Shaping a minibinder against MhqR

The target is MhqR, an HTH-type transcriptional regulator from Spirochaetota: MDCRTISQDIIAAFRLKRILFGTFDSSELNHGLNRTCERILMMIWHHGTYAMNELSYDAGLEKGSLTSVIDILEKRGFVSRTRSGTDRRSYLLSATDAGSRLAGRIDTLFITHLEHILAALDEEDRKQFGSAAAIFADCSRKLGS

The starting design is a 63-residue minibinder: VSIEELLAYYFLRFLYFLDDDDYRRFLRRRGDDDEDDEDAIAAYVIDSARRFGRFFNAVLARQ

Predicted starting complex, target first:
Amino acid sequence: MDCRTISQDIIAAFRLKRILFGTFDSSELNHGLNRTCERILMMIWHHGTYAMNELSYDAGLEKGSLTSVIDILEKRGFVSRTRSGTDRRSYLLSATDAGSRLAGRIDTLFITHLEHILAALDEEDRKQFGSAAAIFADCSRKLGS
Amino acid sequence: VSIEELLAYYFLRFLYFLDDDDYRRFLRRRGDDDEDDEDAIAAYVIDSARRFGRFFNAVLARQ
């Protein structure tokens, strides 16, 4: 397999996200968050306690942009900031009780959406999709180590 | 839940974490305004996969 074929497969993965998640919508929960705020809340919730600098890198957001998102989430009562015990200039982020309840409801909608998409595939296609996804996920984990 | 379903779920979460606004900023940093530029898309997906991999390694370690 050559690098052009690999590049085409990577591009197809990006376009697939538009097909799959262009229709995902959690606005029925009336949370008032834009998509970036929603995604950052979900990242914090899945991670547990999240250092601001690490979240900036992992989310691909410049620190100024991330600070604006965290300000919104904190103002809405979904995220709290505390000073790091080892570096008072850094902040640790976590979901509040309210943030965790909202994130759980969003996650339920997300899982339901995924199950709906996967049910549209026949059994052979689901098996092949799962195998391809597993390979990509493992490669991504290796790239992030 | 099968191992393949769990891995498909993690891949789909990777796709969900791709941020269209961040991709547009990435394009601007490259001096490129074509959202369908295939070289830019591939570069962004690889960069995002690396960051997402760090995120999921940390999440799995806390399980």
């Amino acid at each position: 397999m050559d690098c052009r074929t690999i590049s085409q497969d990577i591009i197809a993965a990006f376009r697939l996200k538009r097909i799959l998640f262009g229709t995902f919508d959690s606005s029925e929960l009336n949370h008032g968050l834009n998509r970036t705020c929603e995604r950052i809340l979900m990242m914090i919730w899945h991670h547990g306690t999240y250092a601001m600098n690490e979240l900036s890198y992992d989310a691909g957001l410049e620190k100024g942009s991330l600070t604006s998102v965290i300000d919104i989430l904190e103002k809405r009562g979904f995220v709290s900031r505390t000073r790091s015990g080892t570096d008072r200039r850094s902040y640790l982020l976590s979901a509040t009780d309210a943030g965790s309840r909202l994130a759980g409801r969003i996650d339920t909608l997300f899982i339901t959406h995924l199950e709906h998409i996967l049910a549209a595939l026949d059994e052979e296609d689901r098996k092949q999709f799962g195998s391809a996804a597993a390979i990509f996920a493992d490669c991504s984990r290796k790239l992030g180590s | 839940v099968s191992i393949e379903e769990l891995l498909a779920y993690y891949f789909l979460r990777f796709l969900y974490f791709l941020d269209d606004d961040d991709y547009r900023r990435f394009l601007r940093r490259r001096g490129d305004d074509d959202e369908d530029d295939e070289d830019a898309i591939a570069a962004y997906v690889i960069d995002s996969a690396r960051r997402f991999g760090r995120f999921f390694n940390a999440v799995l370690a806390r399980q």

The design meets the target mainly through its first and third helices. Helix 1 lays hydrophobic side chains against target F110, L114, F129 and F136. Helix 3 runs from target I10 and F14 to H47, Y57 and R141, while the short stretch between these helices adds salt bridges to target K17 and R39.

Every structure and every effect on binding described here comes from computation, not experiment. Each variant is built on, and compared with, the best design so far, called the reference.

1. Is this binder improved by Y9A and E35Y? Prediction: it appears not; little changes. In helix 1, Y9 hydrogen-bonds to target D107 and rests against F110 and I111, and alanine gives all of that up. Loop position 35 makes no lasting contact with either side chain. The tyrosine's contacts seem dispensable here, and the starting design remains the reference.

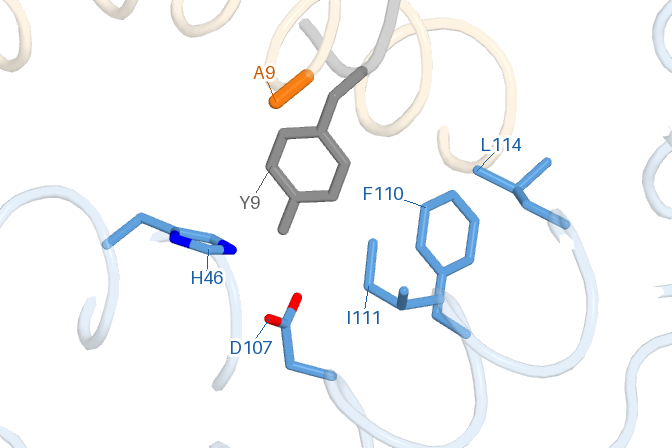
Y9A beside target D107, F110 and I111, with the old side chain gray, the new one orange and target residues blue. The close-ups each come from a single predicted structure, whose polar contacts are dashed; the text follows the consensus of the predictions, so the two can differ.

2. Could L12I and L18K cost the binder some of its grip on the target? Prediction: yes, the grip loosens greatly. In the reference, L12 nestles against target L114 and F129, and loop residue L18 lies along target K17. The variant cannot be placed with confidence. Isoleucine's branching near the backbone may fit poorly, or the new lysine may repel K17, but the two effects cannot be separated.

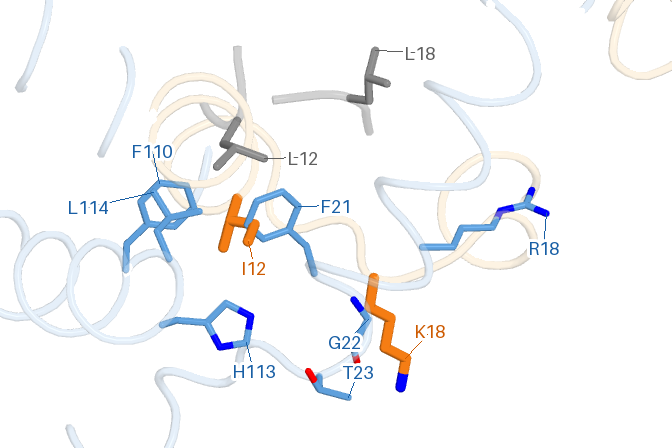
L12I and L18K, laid onto the earlier design's pose, with target F21, F110 and L114.

3. True or false: L7F with L18E would cost the binder some of its binding. Prediction: true, much of it is lost. L7, in helix 1, sits against target A134, where a ring could be too bulky. Glutamate at 18 might in principle pair with target K17, yet no reliable pose emerges. Both charges have now fared badly there, hinting that leucine's nonpolar surface matters, although each came with another edit.

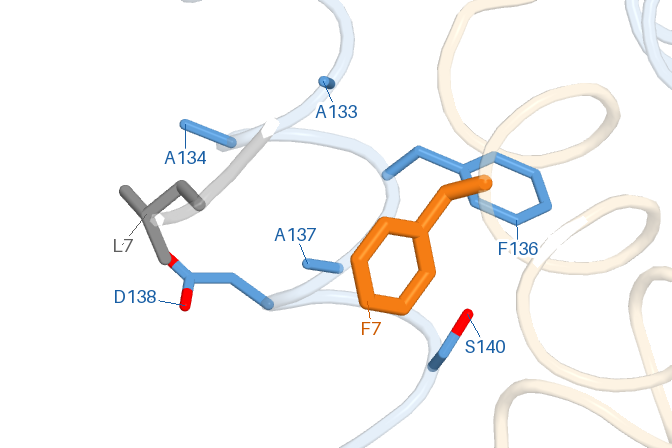
L7F, laid onto the earlier design's pose, near target A133, A134 and A137.

4. Sort R13Y with V45I into one of three bins: stronger binder, weaker binder, or no change. Prediction: stronger binder. R13 forms a salt bridge with target D107 and touches F110. Tyrosine keeps both partners, now hydrogen-bonding to D107, and also reaches target M42 and H46. In helix 3, the larger I45 retains valine's contacts with target I10 and F14. Broader packing plausibly explains the gain, and both edits enter the reference.

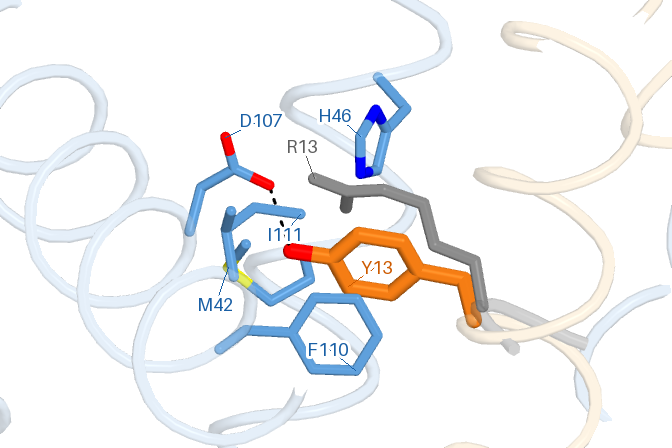
R13Y among target M42, H46, D107 and F110.

5. Is the binder improved by Y10F, F11H and L12E? Prediction: it appears not; binding worsens sharply. In the reference, Y10 hydrogen-bonds to target H46, F11 lies against target A133 and F136, and L12 meets target F110, L114 and F129. The variant has no dependable pose. Putting polar histidine and charged glutamate on this greasy surface is the likely trouble, so the result says little about Y10F itself.

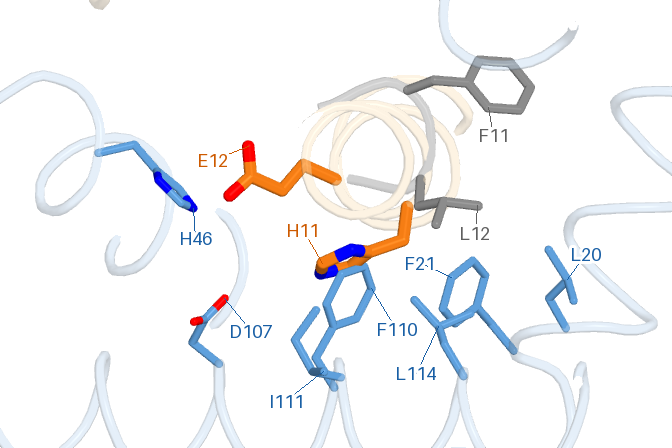
L12E and F11H, laid onto the earlier design's pose, with target L20, F21, F110 and L114.

6. Could I41K and F56L loosen the binder's grip? Prediction: no, the grip tightens. Both positions are in helix 3. I41 presses against target I11 and F14, whereas lysine only grazes I11. L56 keeps phenylalanine's contact with target R141 and adds A137, which the binder's F52 now reaches too. The smaller leucine may let this end of the helix settle better, though neither edit is tested alone. Both are carried forward.

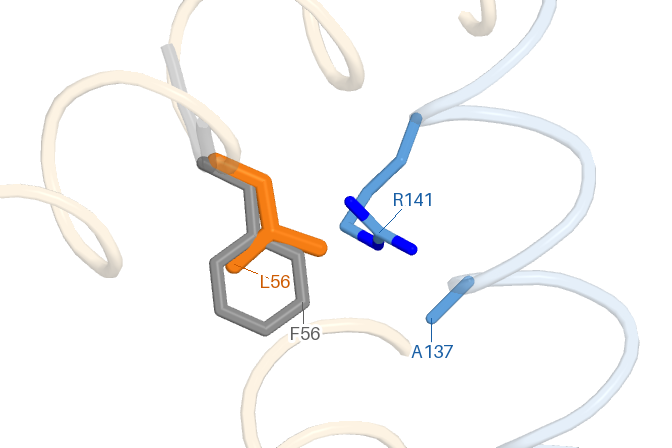
F56L next to target A137 and R141.

7. True or false: L12F with R50L would cost the binder some of its binding. Prediction: false; binding is retained at about the same level. F12 keeps leucine's contacts with target F110, L114 and F129 and extends to L20 and A133. In helix 3, L50 touches target L143 just as arginine does. The pocket around position 12 seems to have room for a ring, but the extra contact brings no clear benefit, and the reference stays.

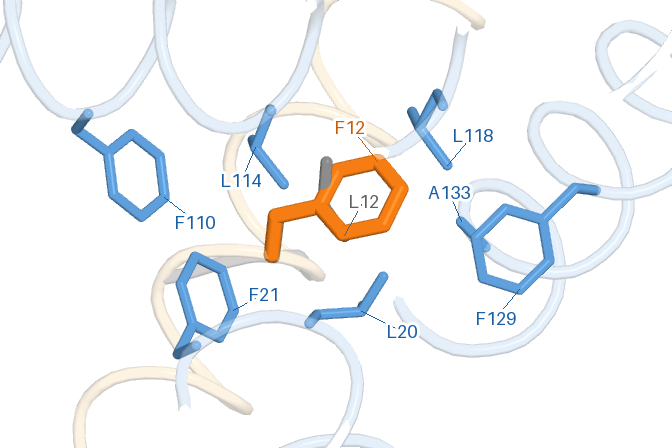
L12F surrounded by target L20, F110, L114, F129 and A133.

8. Which bin fits E4A with F52L: stronger binder, weaker binder, or no change? Prediction: weaker binder. Near the start of helix 1, E4 hydrogen-bonds to target S131 and leans on A134; alanine loses the bond and scarcely reaches A134. In helix 3, F52 covers target A137 and S140, while leucine merely brushes S140. Either trimmed side chain could account for the loss.

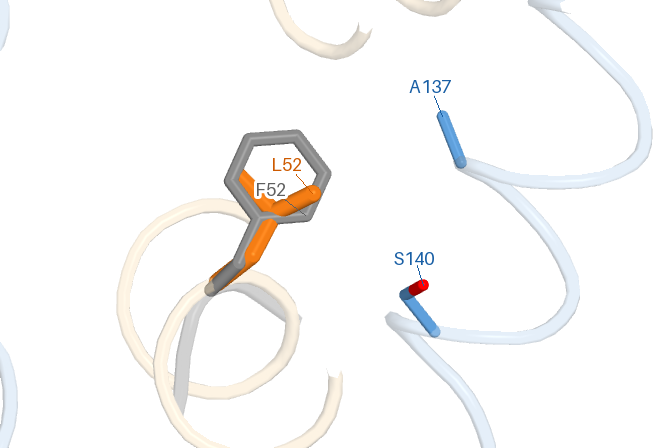
F52L beside target A137 and S140.

9. Do E4R and L56Y improve the binder? Prediction: it appears not; binding is much worse. R4 preserves the hydrogen bond to target S131 but leaves A134. Y56 still touches target R141 but lets go of A137, and the binder's F52 loses target A137 and S140. An aromatic at 56 may be pushing F52 away, which would fit the gain with F56L, though the charge reversal at position 4 could also contribute.

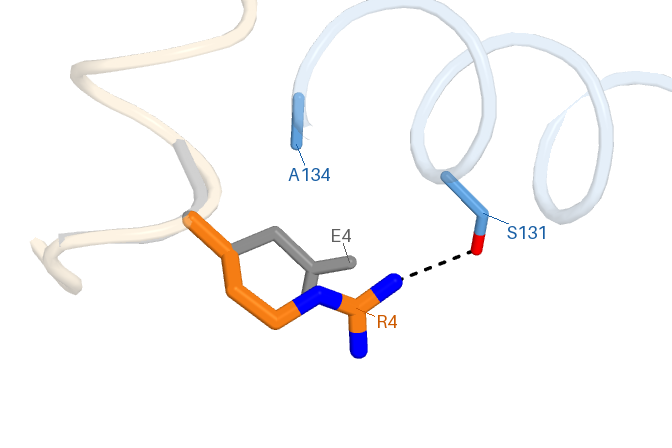
E4R near target S131 and A134.

10. Could F11W and L12M cost the binder some grip? Prediction: no, the grip stays much as before. W11 keeps phenylalanine's contacts with target A133 and F136 and trades L16 for A137. M12 meets the same target residues as leucine: F110, L114 and F129. This face of helix 1 appears to accept several large hydrophobic side chains, and the reference is unchanged.

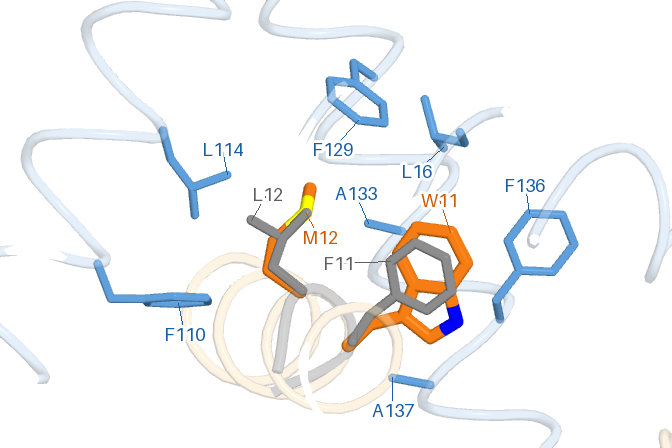
F11W and L12M against target F110, L114, F129, A133 and F136.

11. True or false: Y10D with I46V would cost the binder some of its binding. Prediction: true, and the loss is large. Y10 rests on target H46, but aspartate finds no stable partner, and the binder's neighboring Y9 loses target H46 and D107. In helix 3, I46 sits against target I10, while the shorter valine only skims I10 and L143. Thinner packing in both helices is a plausible cause.

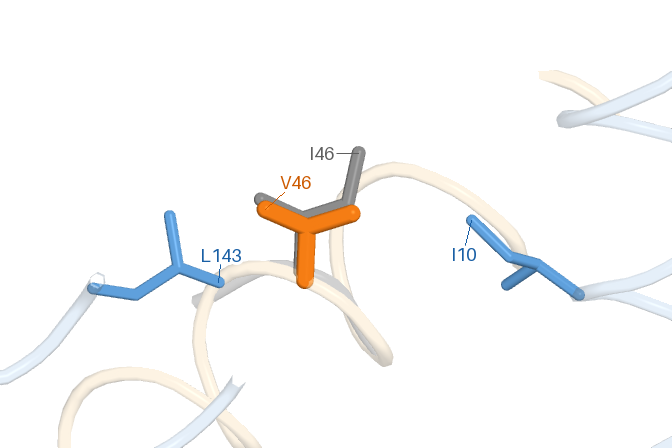
I46V near target I10 and L143.

12. Sort L7V, Y16F and R51M together: stronger binder, weaker binder, or no change? Prediction: a far weaker binder. In the reference, L7 touches target A134 and A137, and R51 lies along target Y57, D58 and G60. Y16 sits among target F21, F24 and F110 and hydrogen-bonds to target E38. No trustworthy pose is found for the variant. Phenylalanine lacks the hydroxyl for that bond and methionine removes a charge beside D58, but no single edit can be blamed.

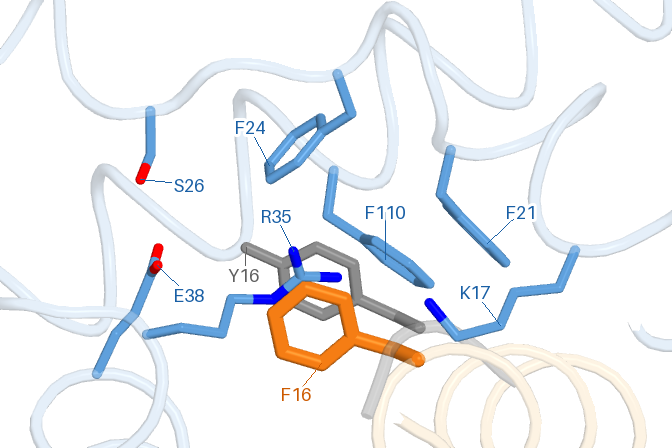
Y16F with target F21, F24, E38 and F110.

13. Is the binder improved by Y10F, L15W and D22L? Prediction: it appears so, and the pose shifts. Position 10 leaves target H46 for F129, A133 and F136, a nonpolar patch that should suit a ring without a hydroxyl. Where L15 touches target A13 and L16, W15 spreads across target K17, F21, F24, R35 and F110, with a backbone hydrogen bond to R35. In helix 2, L22 lies against target R39, which aspartate hardly reaches. Deeper burial of the aromatics probably helps, though the credit cannot be divided. All three edits join the reference.

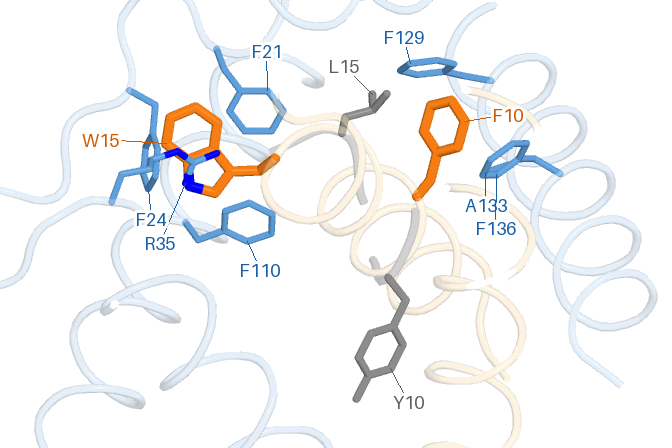
L15W and Y10F, with the old binder laid onto the new pose, among target F21, F24, R35, F110, F129, A133 and F136.

14. Could F10K and L60Y weaken the binder's hold? Prediction: yes, considerably. The pose shifts again. K10 abandons target F129, A133 and F136 for H46 and a salt bridge with D107, and the binder's L7 loses target L118 and F129. In helix 3, Y60 touches target R141 as leucine does. A charge at position 10 seems incompatible with the nonpolar patch, and the salt bridge looks like poor compensation.

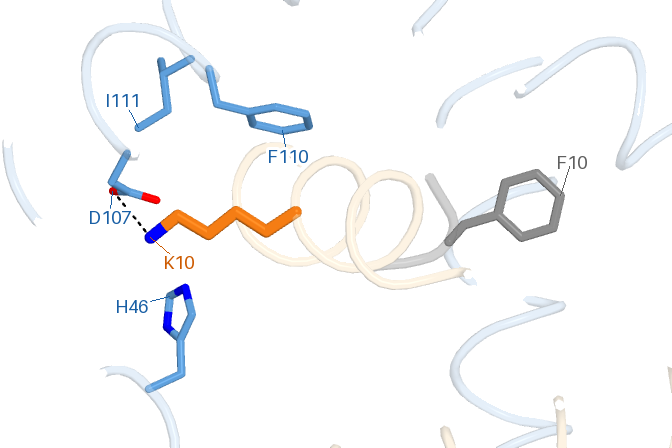
F10K, with the old binder laid onto the new pose, near target H46 and D107.

15. True or false: L22M with L60M would cost the binder some of its binding. Prediction: true, some binding is lost. Position 22 moves from target R39 to G60 and L61, while M60 stays on target R141. Elsewhere, the binder's L7 loses target L118 and its R51 loses target Y57. Flexible methionines may hold the pose less firmly than leucines, but the contacts offer no clear explanation.

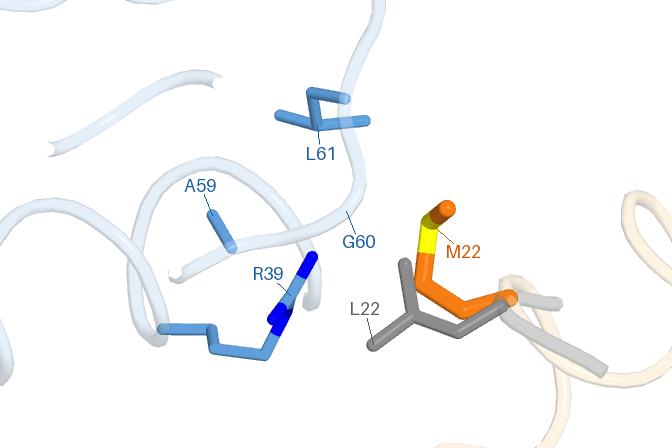
L22M near target R39, G60 and L61.

16. Which bin takes D21V, R25L and R51K: stronger binder, weaker binder, or no change? Prediction: weaker binder, by a wide margin. In the reference's helix 2, D21 has no lasting target contact, while R25 touches target L61 and hydrogen-bonds to S65. R51 lies along target Y57, D58 and G60 and hydrogen-bonds to the Y57 backbone. The variant's placement is too uncertain to read. Leucine cannot replace the S65 bond, and lysine may lack the reach and flat head group of arginine, though neither edit is isolated.

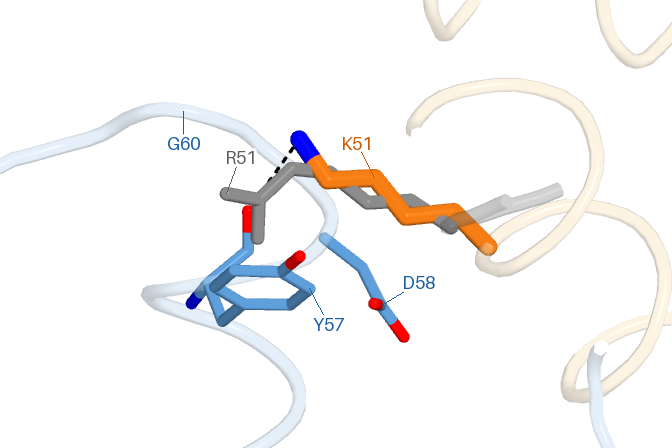
R51K beside target Y57, D58 and G60.

The best design overall is variant 13, which carries Y10F, R13Y, L15W, D22L, I41K, V45I and F56L. It has a confidently modelled interface and is predicted to bind far better than the start.

Its sequence is: VSIEELLAYFFLYFWYFLDDDLYRRFLRRRGDDDEDDEDAKAAYIIDSARRFGRFLNAVLARQ

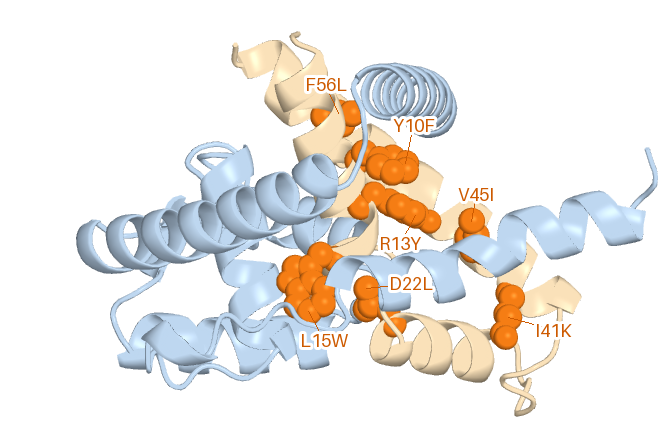
The whole final complex, with the target pale blue, the binder pale orange and side chains that differ from the start as orange spheres.

For this target, the predictions favor large hydrophobic side chains along helix 1. In the final pose, F10 and Y13 cover target F136, L7 and F11 meet target F129, and F11, L12 and W15 gather around target F110. Y16 adds a hydrogen bond to target E38, and leucines at 18 and 22 extend the nonpolar surface.

Along helix 3, they favor isoleucines at 45 and 46, with I45 against target I10 and F14, a phenylalanine at 52 by target S140, and a leucine at 56 by target A137 and R141. Arginine looks worth keeping at 51, beside target Y57 and D58, and at 25 in helix 2, beside target S65.

The modelled results argue against charges at binder positions 10, 12 and 18, an aromatic at 56, and smaller side chains at 46 and 52. Extra bulk at 11 and 12 is tolerated in the earlier pose but brings no predicted gain. Since every variant combines edits, these preferences remain inferences.